# Changing a nanobody against a SnoaL-like protein

A proline, the second of two in a row, marked a short loop between strands of our target, a bacterial SnoaL-like domain-containing protein. Its rigid, nonpolar ring belonged to a site that also took in part of a helix and the end of the chain.

Here was the target: MTSKTPAAEPNDLGKYFIERANAGDVDGLVALYEPDAVLAFPPGNLATGHAEIREVYEQFLAAAPVLTPGRQHPVLVSNDLALTASTLTTGEVAVEIARRQPDGTWLWTLDQPVLIP

And here was our starting nanobody: EVQLVESGGGVVQPGGSLRLSCAASGFTFDLYDVYWYRQAAGIERELIASIYGNGFKWYVKSVKGRFTISRDNSENTMYLQMNSLRAEDTGLYYCAKPDPSRPREDESGADFLDYWGQGTLVTVSS

In silico complex, binder last:
């Protein structure tokens, strides 16, 4: 079953990411992104749009990672944009920009998961 | 001094195989992600595969299923096994490592990779 529960708040995106990644749910991971979103992962690669983002996560999940929640930083919101950020237990920092959709839910439009490696 | 030295390139027929090596020195090899890039004539370098210290591997779509990246930390060496080679795989193959102390200079992260080898030439020809 693919989870498509929409994010009611910006930090729901990060919670759903961890749940869906640990469940092996590629479709649910892609559903966290706007159709033309950009994912900068791995370093040196830009994945633009759902098809390229799916390809990245198919390879990521093939390694069967087990993700634990990091420390989520306070969300910064201005109008329809939100900056979300997390520090992993390894010290890595991920940063994303989420955009409020017409129905009031949130999707990531920019994702830099290894801002500080 | 950080050094990366590629080897294993050569001339091969379509459908053939080659194994490239990247010998590393001057840093703690098993702590770093290392990358394979290639460059065809007149085109910018293209990231084709990466391997993290934790063993995670990534491939660009054009080589996925045909190429396998690996590392041997006891030999300080990264490998690229290339199978089912095609004419479009012709190019100069480089290994690279990041310098995480340097800020990124573009959105792709390519300028973050400050250490490159000299390259090894792969020619796939009938």
């Amino acid at each position: 079953m693919t989870s498509k529960t929409p994010a009611a708040e910006p930090n729901d995106l990060g919670k759903y990411f961890i749940e869906r990644a640990n469940a092996g749910d590629v479709d649910g991971l892609v559903a966290l992104y706007e159709p033309d979103a950009v994912l900068a992962f791995p370093p040196g690669n830009l994945a633009t749009g759902h098809a390229e983002i799916r390809e990245v996560y198919e390879q990521f999940l093939a390694a069967a990672p087990v993700l634990t929640p990091g420390r989520q930083h306070p969300v910064l919101v201005s109008n329809d944009l939100a900056l979300t950020a997390s520090t992993l237990t390894t010290g890595e920092v991920a940063v994303e920009i989420a955009r409020r959709q017409p129905d009031g839910t949130w999707l990531w439009t920019l994702d830099q998961p290894v801002l500080i490696p | 001094e950080v050094q990366l030295v590629e080897s294993g390139g050569g001339v091969v027929q379509p459908g053939g195989s080659l194994r490239l090596s990247c010998a590393a020195s001057g840093f703690t090899f098993d702590l770093y992600d290392v990358y394979w890039y290639r460059q065809a004539a007149g085109i910018e370098r293209e990231l084709i595969a990466s391997i993290y210290g934790n063993g995670f591997k990534w491939y660009v779509k054009s080589v996925k299923g045909r190429f396998t990246i690996s590392r041997d930390n006891s030999e300080n060496t990264m490998y690229l096994q290339m199978n089912s080679l095609r004419a479009e795989d012709t190019g100069l193959y480089y290994c690279a490592k990041p310098d995480p102390s340097r800020p990124r200079e573009d959105e792709s992260g390519a300028d973050f990779l400050d250490y490159w080898g000299q390259g090894t030439l792969v020619t796939v020809s009938s």

That proline was the target's Pro43. Numbering ran sequentially along each chain, with no antibody scheme. Every structure and binding effect you will meet came from computation rather than experiment. Each step changed the best design so far, at first the starting nanobody, within its binding loops, CDR1 to CDR3.

## Step 1: F56Y/Y59Q

We began with F56Y/Y59Q, and predicted affinity decreased. In CDR2, one ring gained a hydroxyl and another gave way to an amide. Neither the start nor this variant could be placed reliably on the target, so there were no contacts to compare.

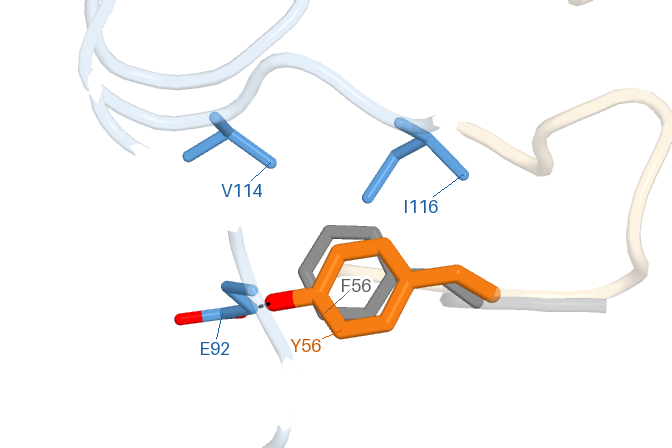
F56Y near target Glu92, Val114 and Ile116, with the old binder laid onto the new pose, the old side chain gray, the new one orange and target residues blue. Here and below, any dashes link polar atoms that lie close in one sampled model; the text counts only contacts that most of the models share.

## Step 2: Y35T/S108T

Y35T/S108T came out behind in the prediction. CDR1 lost an aromatic ring and CDR3 gained a methyl group, but the pose remained too uncertain to say which mattered.

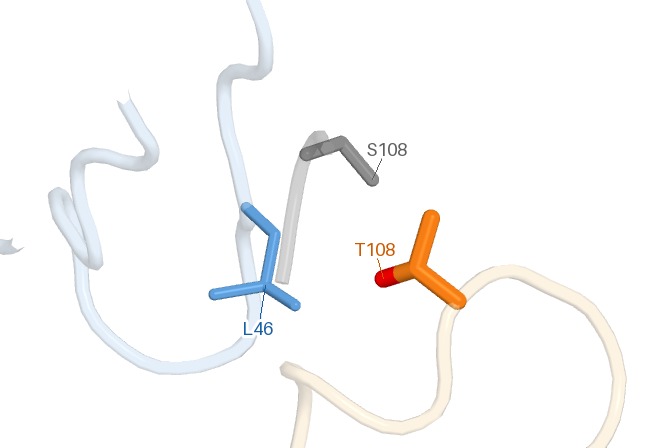
S108T near target Leu46, with the old binder laid onto the new pose.

## Step 3: S108I/F112L

With S108I/F112L, predicted affinity fell below the start's. Branched hydrocarbons replaced a small polar group and a ring in CDR3, and no dependable contacts explained the loss.

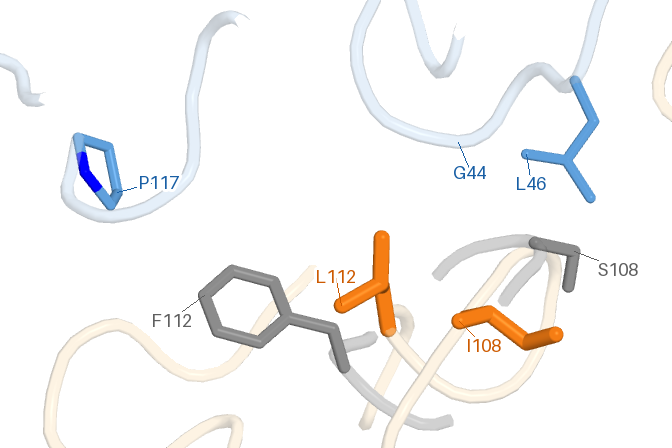
S108I/F112L with target Gly44, Leu46 and Pro117.

## Step 4: F56L/S108T

Next came F56L/S108T, which trailed the start in the prediction. Leucine kept CDR2 position 56 nonpolar but removed its flat ring, while threonine enlarged position 108. The pose stayed unresolved.

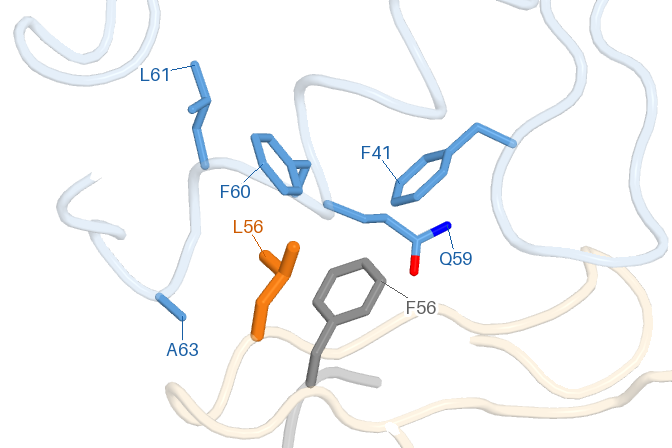
F56L among target Phe41, Gln59, Phe60, Leu61 and Ala63.

## Step 5: F56I/R104S

Predicted affinity decreased with F56I/R104S. Isoleucine put a branch close to the CDR2 backbone, and serine removed a positive charge from CDR3. Again, we had no trustworthy interface to inspect.

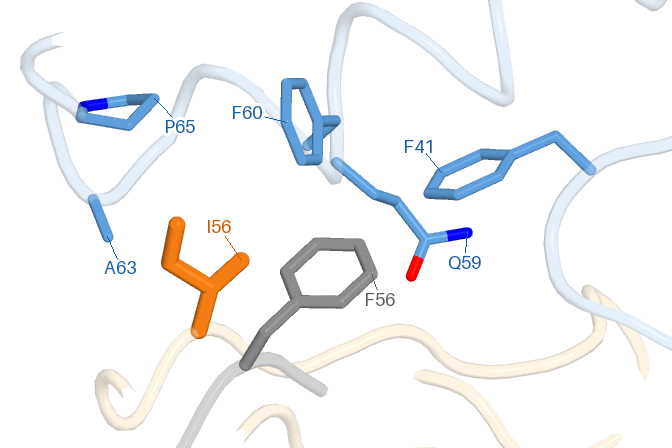
F56I among target Phe41, Gln59, Phe60, Ala63 and Pro65.

## Step 6: F56I/R104L

F56I/R104L also finished behind the start in the prediction, with its placement uncertain. Position 104 was now hydrophobic, but because this variant and the previous one shared Ile56, neither isolated the value of the arginine.

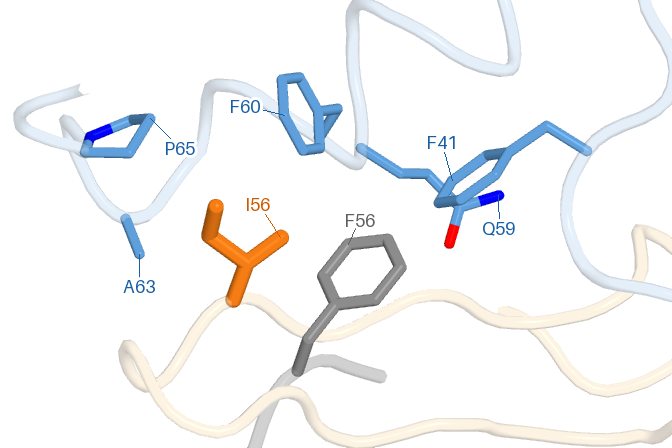
F56I beside target Phe41, Gln59, Phe60, Ala63 and Pro65.

## Step 7: S50G/P100L

The pair S50G/P100L lowered predicted affinity. Adding glycine to CDR2 and removing proline from CDR3 may have loosened both loops, though no reliable pose supported that reading.

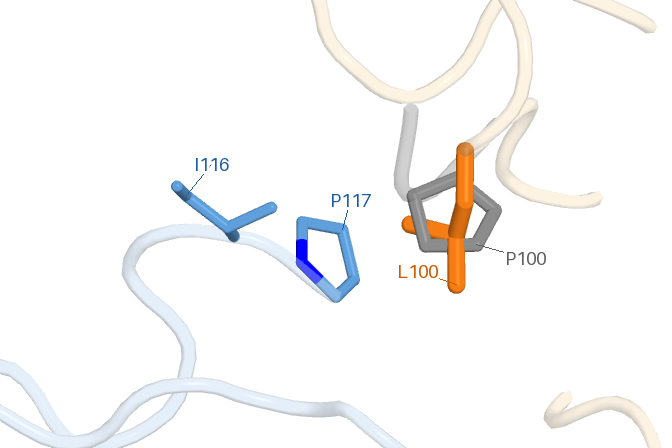
P100L near target Ile116 and Pro117, with the old binder overlaid on the new pose.

## Step 8: F56L

On its own, F56L came out behind in the prediction. The contacts were still unknown, but this time the loss belonged to a single change. It suggested that the binder's Phe56 offered something, perhaps size or flatness, that leucine lacked.

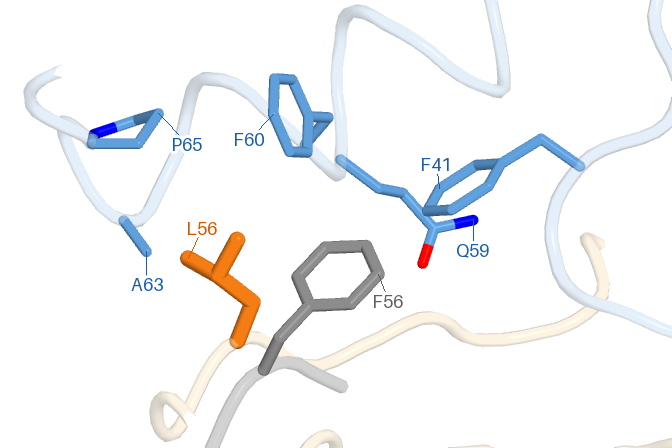
F56L with target Phe41, Gln59, Phe60, Ala63 and Pro65.

## Step 9: Y35H/F56I

For Y35H/F56I, predicted affinity went down. CDR1 received a smaller, more polar ring while CDR2 lost one, and the model settled on no convincing arrangement.

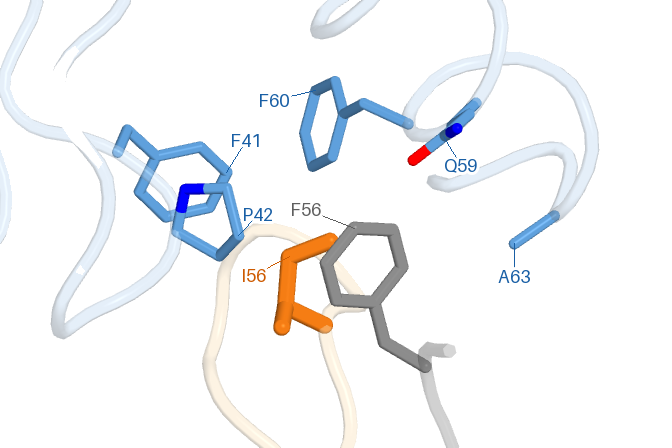
F56I with target Phe41, Pro42, Gln59, Phe60 and Ala63.

## Step 10: K57N/W58H

K57N/W58H left the nanobody behind the start in the prediction. These CDR2 neighbors both became smaller, and one lost its charge. Without a credible pose, the cause remained open.

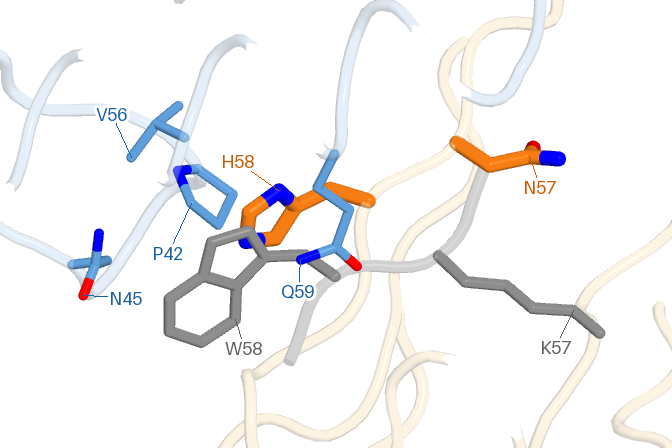
K57N/W58H with target Pro42, Asn45, Val56 and Gln59.

## Step 11: W58S/R104M

W58S/R104M brought a decrease in predicted affinity. Serine removed most of the side chain at position 58, and methionine made position 104 neutral. No firm contacts emerged, and the start remained the best design so far.

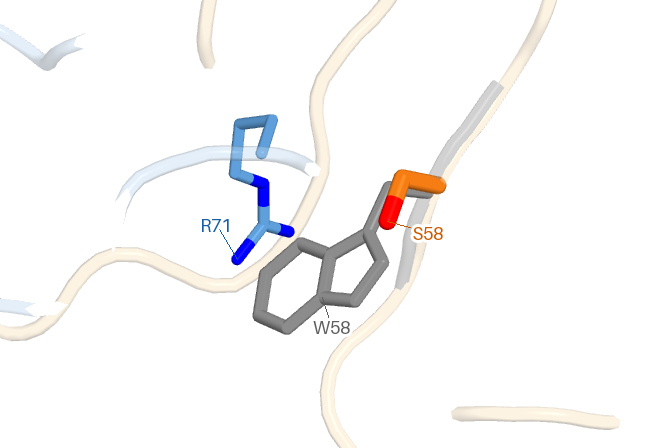
W58S near target Arg71, with the old binder laid onto the new pose.

## Step 12: W58F

With W58F alone, predicted affinity increased greatly. Where the tryptophan design had lacked a reliable placement, the binder's Phe58 now rested against target Pro42, Asn45 and Gln59, between the strands and the helix.

A plausible reading was that this spot suited a nonpolar ring of moderate size. Tryptophan may have been too bulky, and histidine and serine too polar or small, although those two had come with other changes. W58F was carried forward.

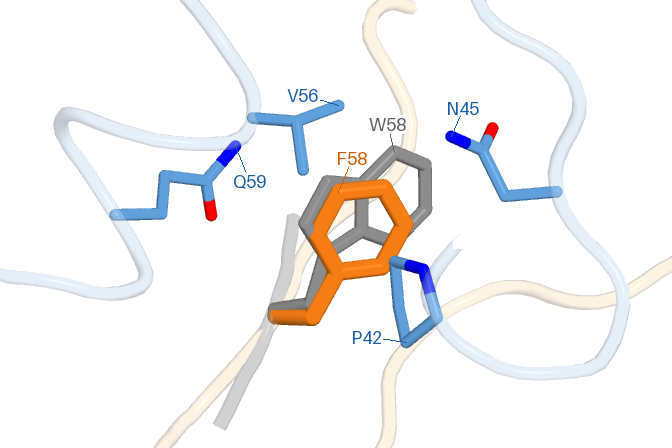
W58F among target Pro42, Asn45, Val56 and Gln59.

## Step 13: G55M/F58Q

G55M/F58Q came out far behind the W58F design in the prediction. The binder's Gly55 had only grazed target Ala63, while Phe58 had nestled against target Pro42, Asn45 and Gln59. Now the pose became uncertain again. A flexible amide probably replaced that ring poorly, but methionine in place of glycine could also have disturbed CDR2.

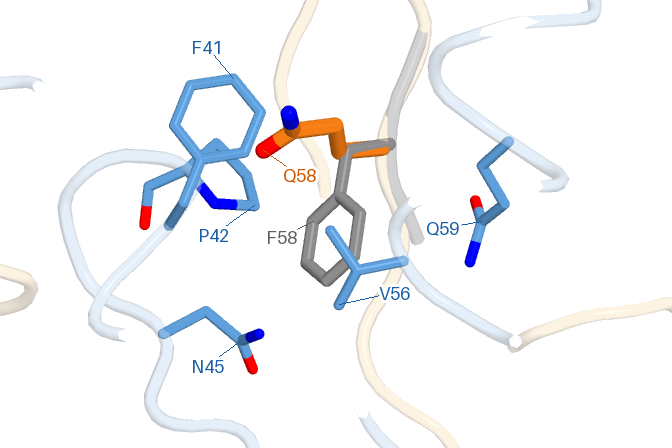
F58Q with target Phe41, Pro42, Asn45, Val56 and Gln59, the variant laid onto the earlier design's pose.

## Step 14: Y59H/E107T

Y59H/E107T came out ahead in the prediction. The binder's His59 kept the backbone hydrogen bond that tyrosine had made to target Gln59. In CDR3, Glu107 had leaned on target Pro117, whereas Thr107 just brushed target Val114.

Elsewhere, framework Leu47 met target Asn45, framework Lys64 formed a salt bridge with target Glu58, and the binder's Phe112 left target Pro117. The gain may have come from this broader adjustment, and neither change could be credited alone. Both were kept.

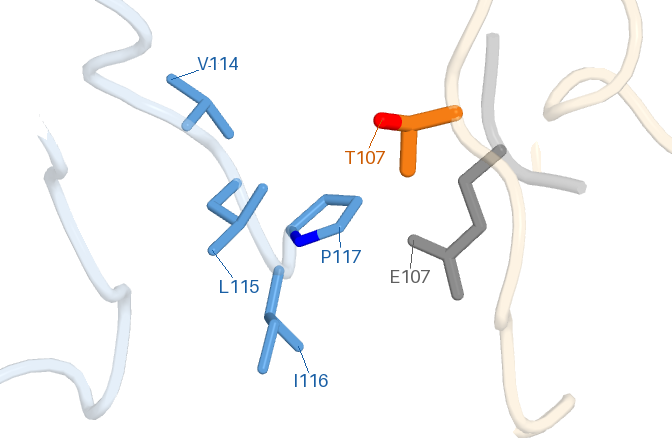
E107T beside target Val114, Leu115, Ile116 and Pro117.

## Step 15: E105V/D106G

Predicted affinity increased with E105V/D106G. Neither acidic CDR3 residue had held a lasting contact. Now Val105 lay against target Leu115, and Gly106 hydrogen-bonded to the same residue, backbone to backbone. Valine plausibly suited this nonpolar stretch, while glycine may have let the chain approach, though their effects were not separated.

The binder's Thr107 also settled onto target Val114, and its Lys64 traded the salt bridge with target Glu58 for contact with target Glu55. This became the best design so far.

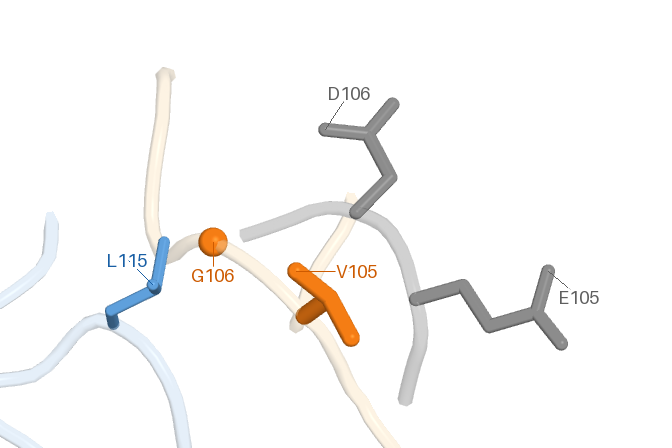
E105V/D106G at target Leu115, with the old binder overlaid on the new pose.

## Step 16: H59Y/T107S

After H59Y/T107S, predicted affinity decreased sharply. Binder position 59 kept its backbone bond to target Gln59. Thr107, however, had pressed against target Pro43 and Val114 and shared a backbone hydrogen bond with target Gly44. Ser107 instead hydrogen-bonded to target Gln112, and the binder's Arg104 lost target Pro117.

Threonine's methyl group may have helped seat the loop, but the returning tyrosine could have contributed too. Neither change was kept.

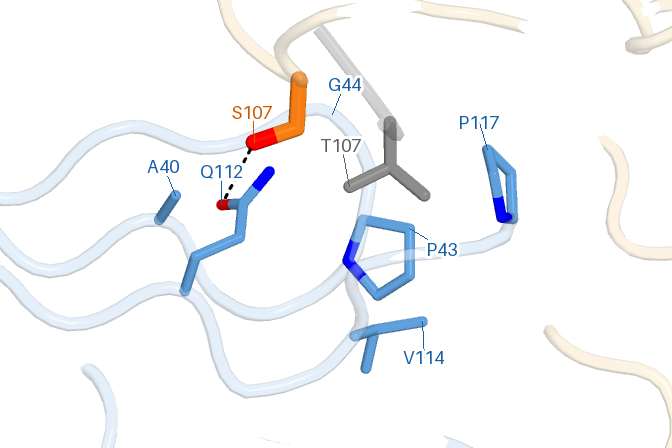
T107S among target Ala40, Pro43, Gly44, Gln112, Val114 and Pro117.

## Step 17: Y35V/G106I

Y35V/G106I landed far behind in the prediction, and the pose shifted. The binder's Val35 still touched target Pro43, as tyrosine had. Ile106 lay against target Leu46, without glycine's backbone bond to target Leu115.

Binder Asp33 and Ser50 reached target Pro43 and Pro42, respectively, and binder Tyr37 hydrogen-bonded to the backbone of target Gly44. Meanwhile, binder Phe58, Lys64 and Arg104 lost their respective contacts with target Asn45, Glu55 and Pro117. Perhaps isoleucine could not follow glycine's close approach, although the smaller residue at position 35 may have shared the blame. The variant was set aside.

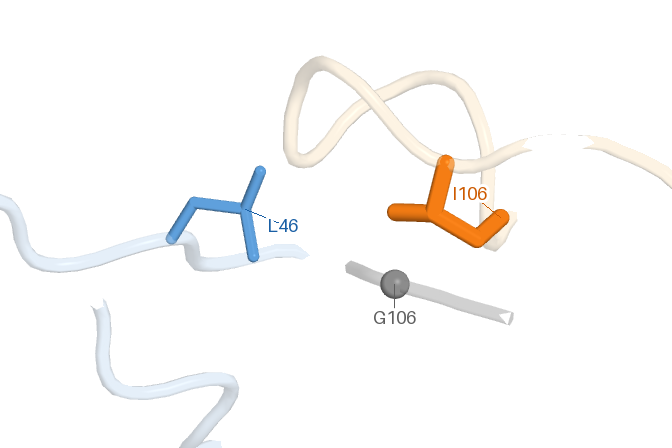
G106I near target Leu46, with the old binder laid onto the new pose.

## Step 18: G55V/F58Q

G55V/F58Q produced a large decrease in predicted affinity. Beforehand, the binder's Gly55 had skimmed target Ala63, and its Phe58 had fitted against target Pro42, Asn45, Val56 and Gln59. Afterward, no dependable pose remained. Losing the ring was a likely cause, but as in step 13, glycine was lost with it.

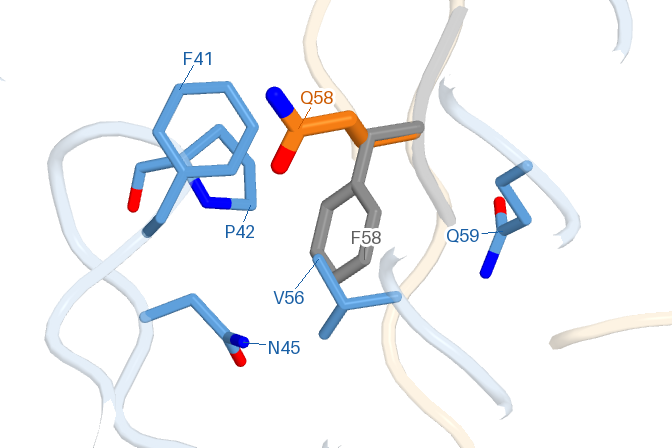
F58Q with target Phe41, Pro42, Asn45, Val56 and Gln59, the variant overlaid on the earlier design's pose.

## W58F/Y59H/E105V/D106G/E107T together

The best design overall came from step 15, and it stood far ahead of the start in the prediction.

Its sequence was: EVQLVESGGGVVQPGGSLRLSCAASGFTFDLYDVYWYRQAAGIERELIASIYGNGFKFHVKSVKGRFTISRDNSENTMYLQMNSLRAEDTGLYYCAKPDPSRPRVGTSGADFLDYWGQGTLVTVSS

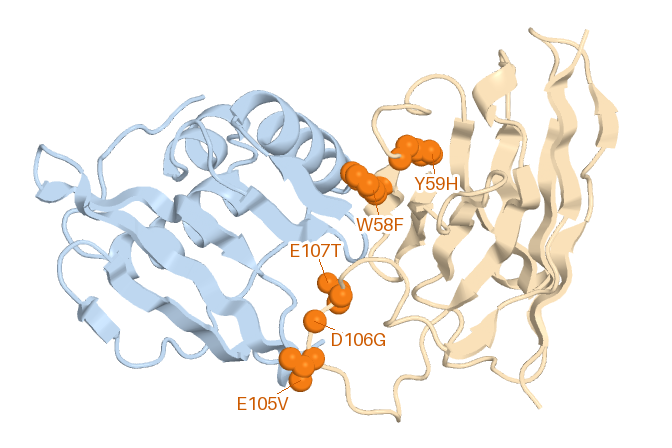
The whole final complex, with the target pale blue, the binder pale orange and the side chains that differ from the start as orange spheres.

So what did this target want? In CDR2, the predictions favored phenylalanine at positions 56 and 58. Both rings met target Pro42 and Gln59, with Phe56 also reaching target Phe41 and Phe60, and Phe58 reaching target Asn45 and Val56. More aromatic rings, the binder's Tyr35, Tyr52 and Phe112, gathered around target Pro43. From the framework, Leu47 covered target Gly44 and Asn45, and Lys64 formed a salt bridge with target Glu55 in the final model.

Along the target's nonpolar tail, the predictions favored compact, uncharged CDR3 residues over the acidic run: valine at 105 for packing, glycine at 106 for a backbone hydrogen bond, and threonine at 107 for both. Those preferences came from paired changes, with threonine accompanied by histidine at 59.

The predictions weighed most directly against tryptophan at binder position 58 and leucine at 56. Less certainly, they favored avoiding polar side chains at 58, serine at 107, and bulk in place of the glycines at 55 and 106.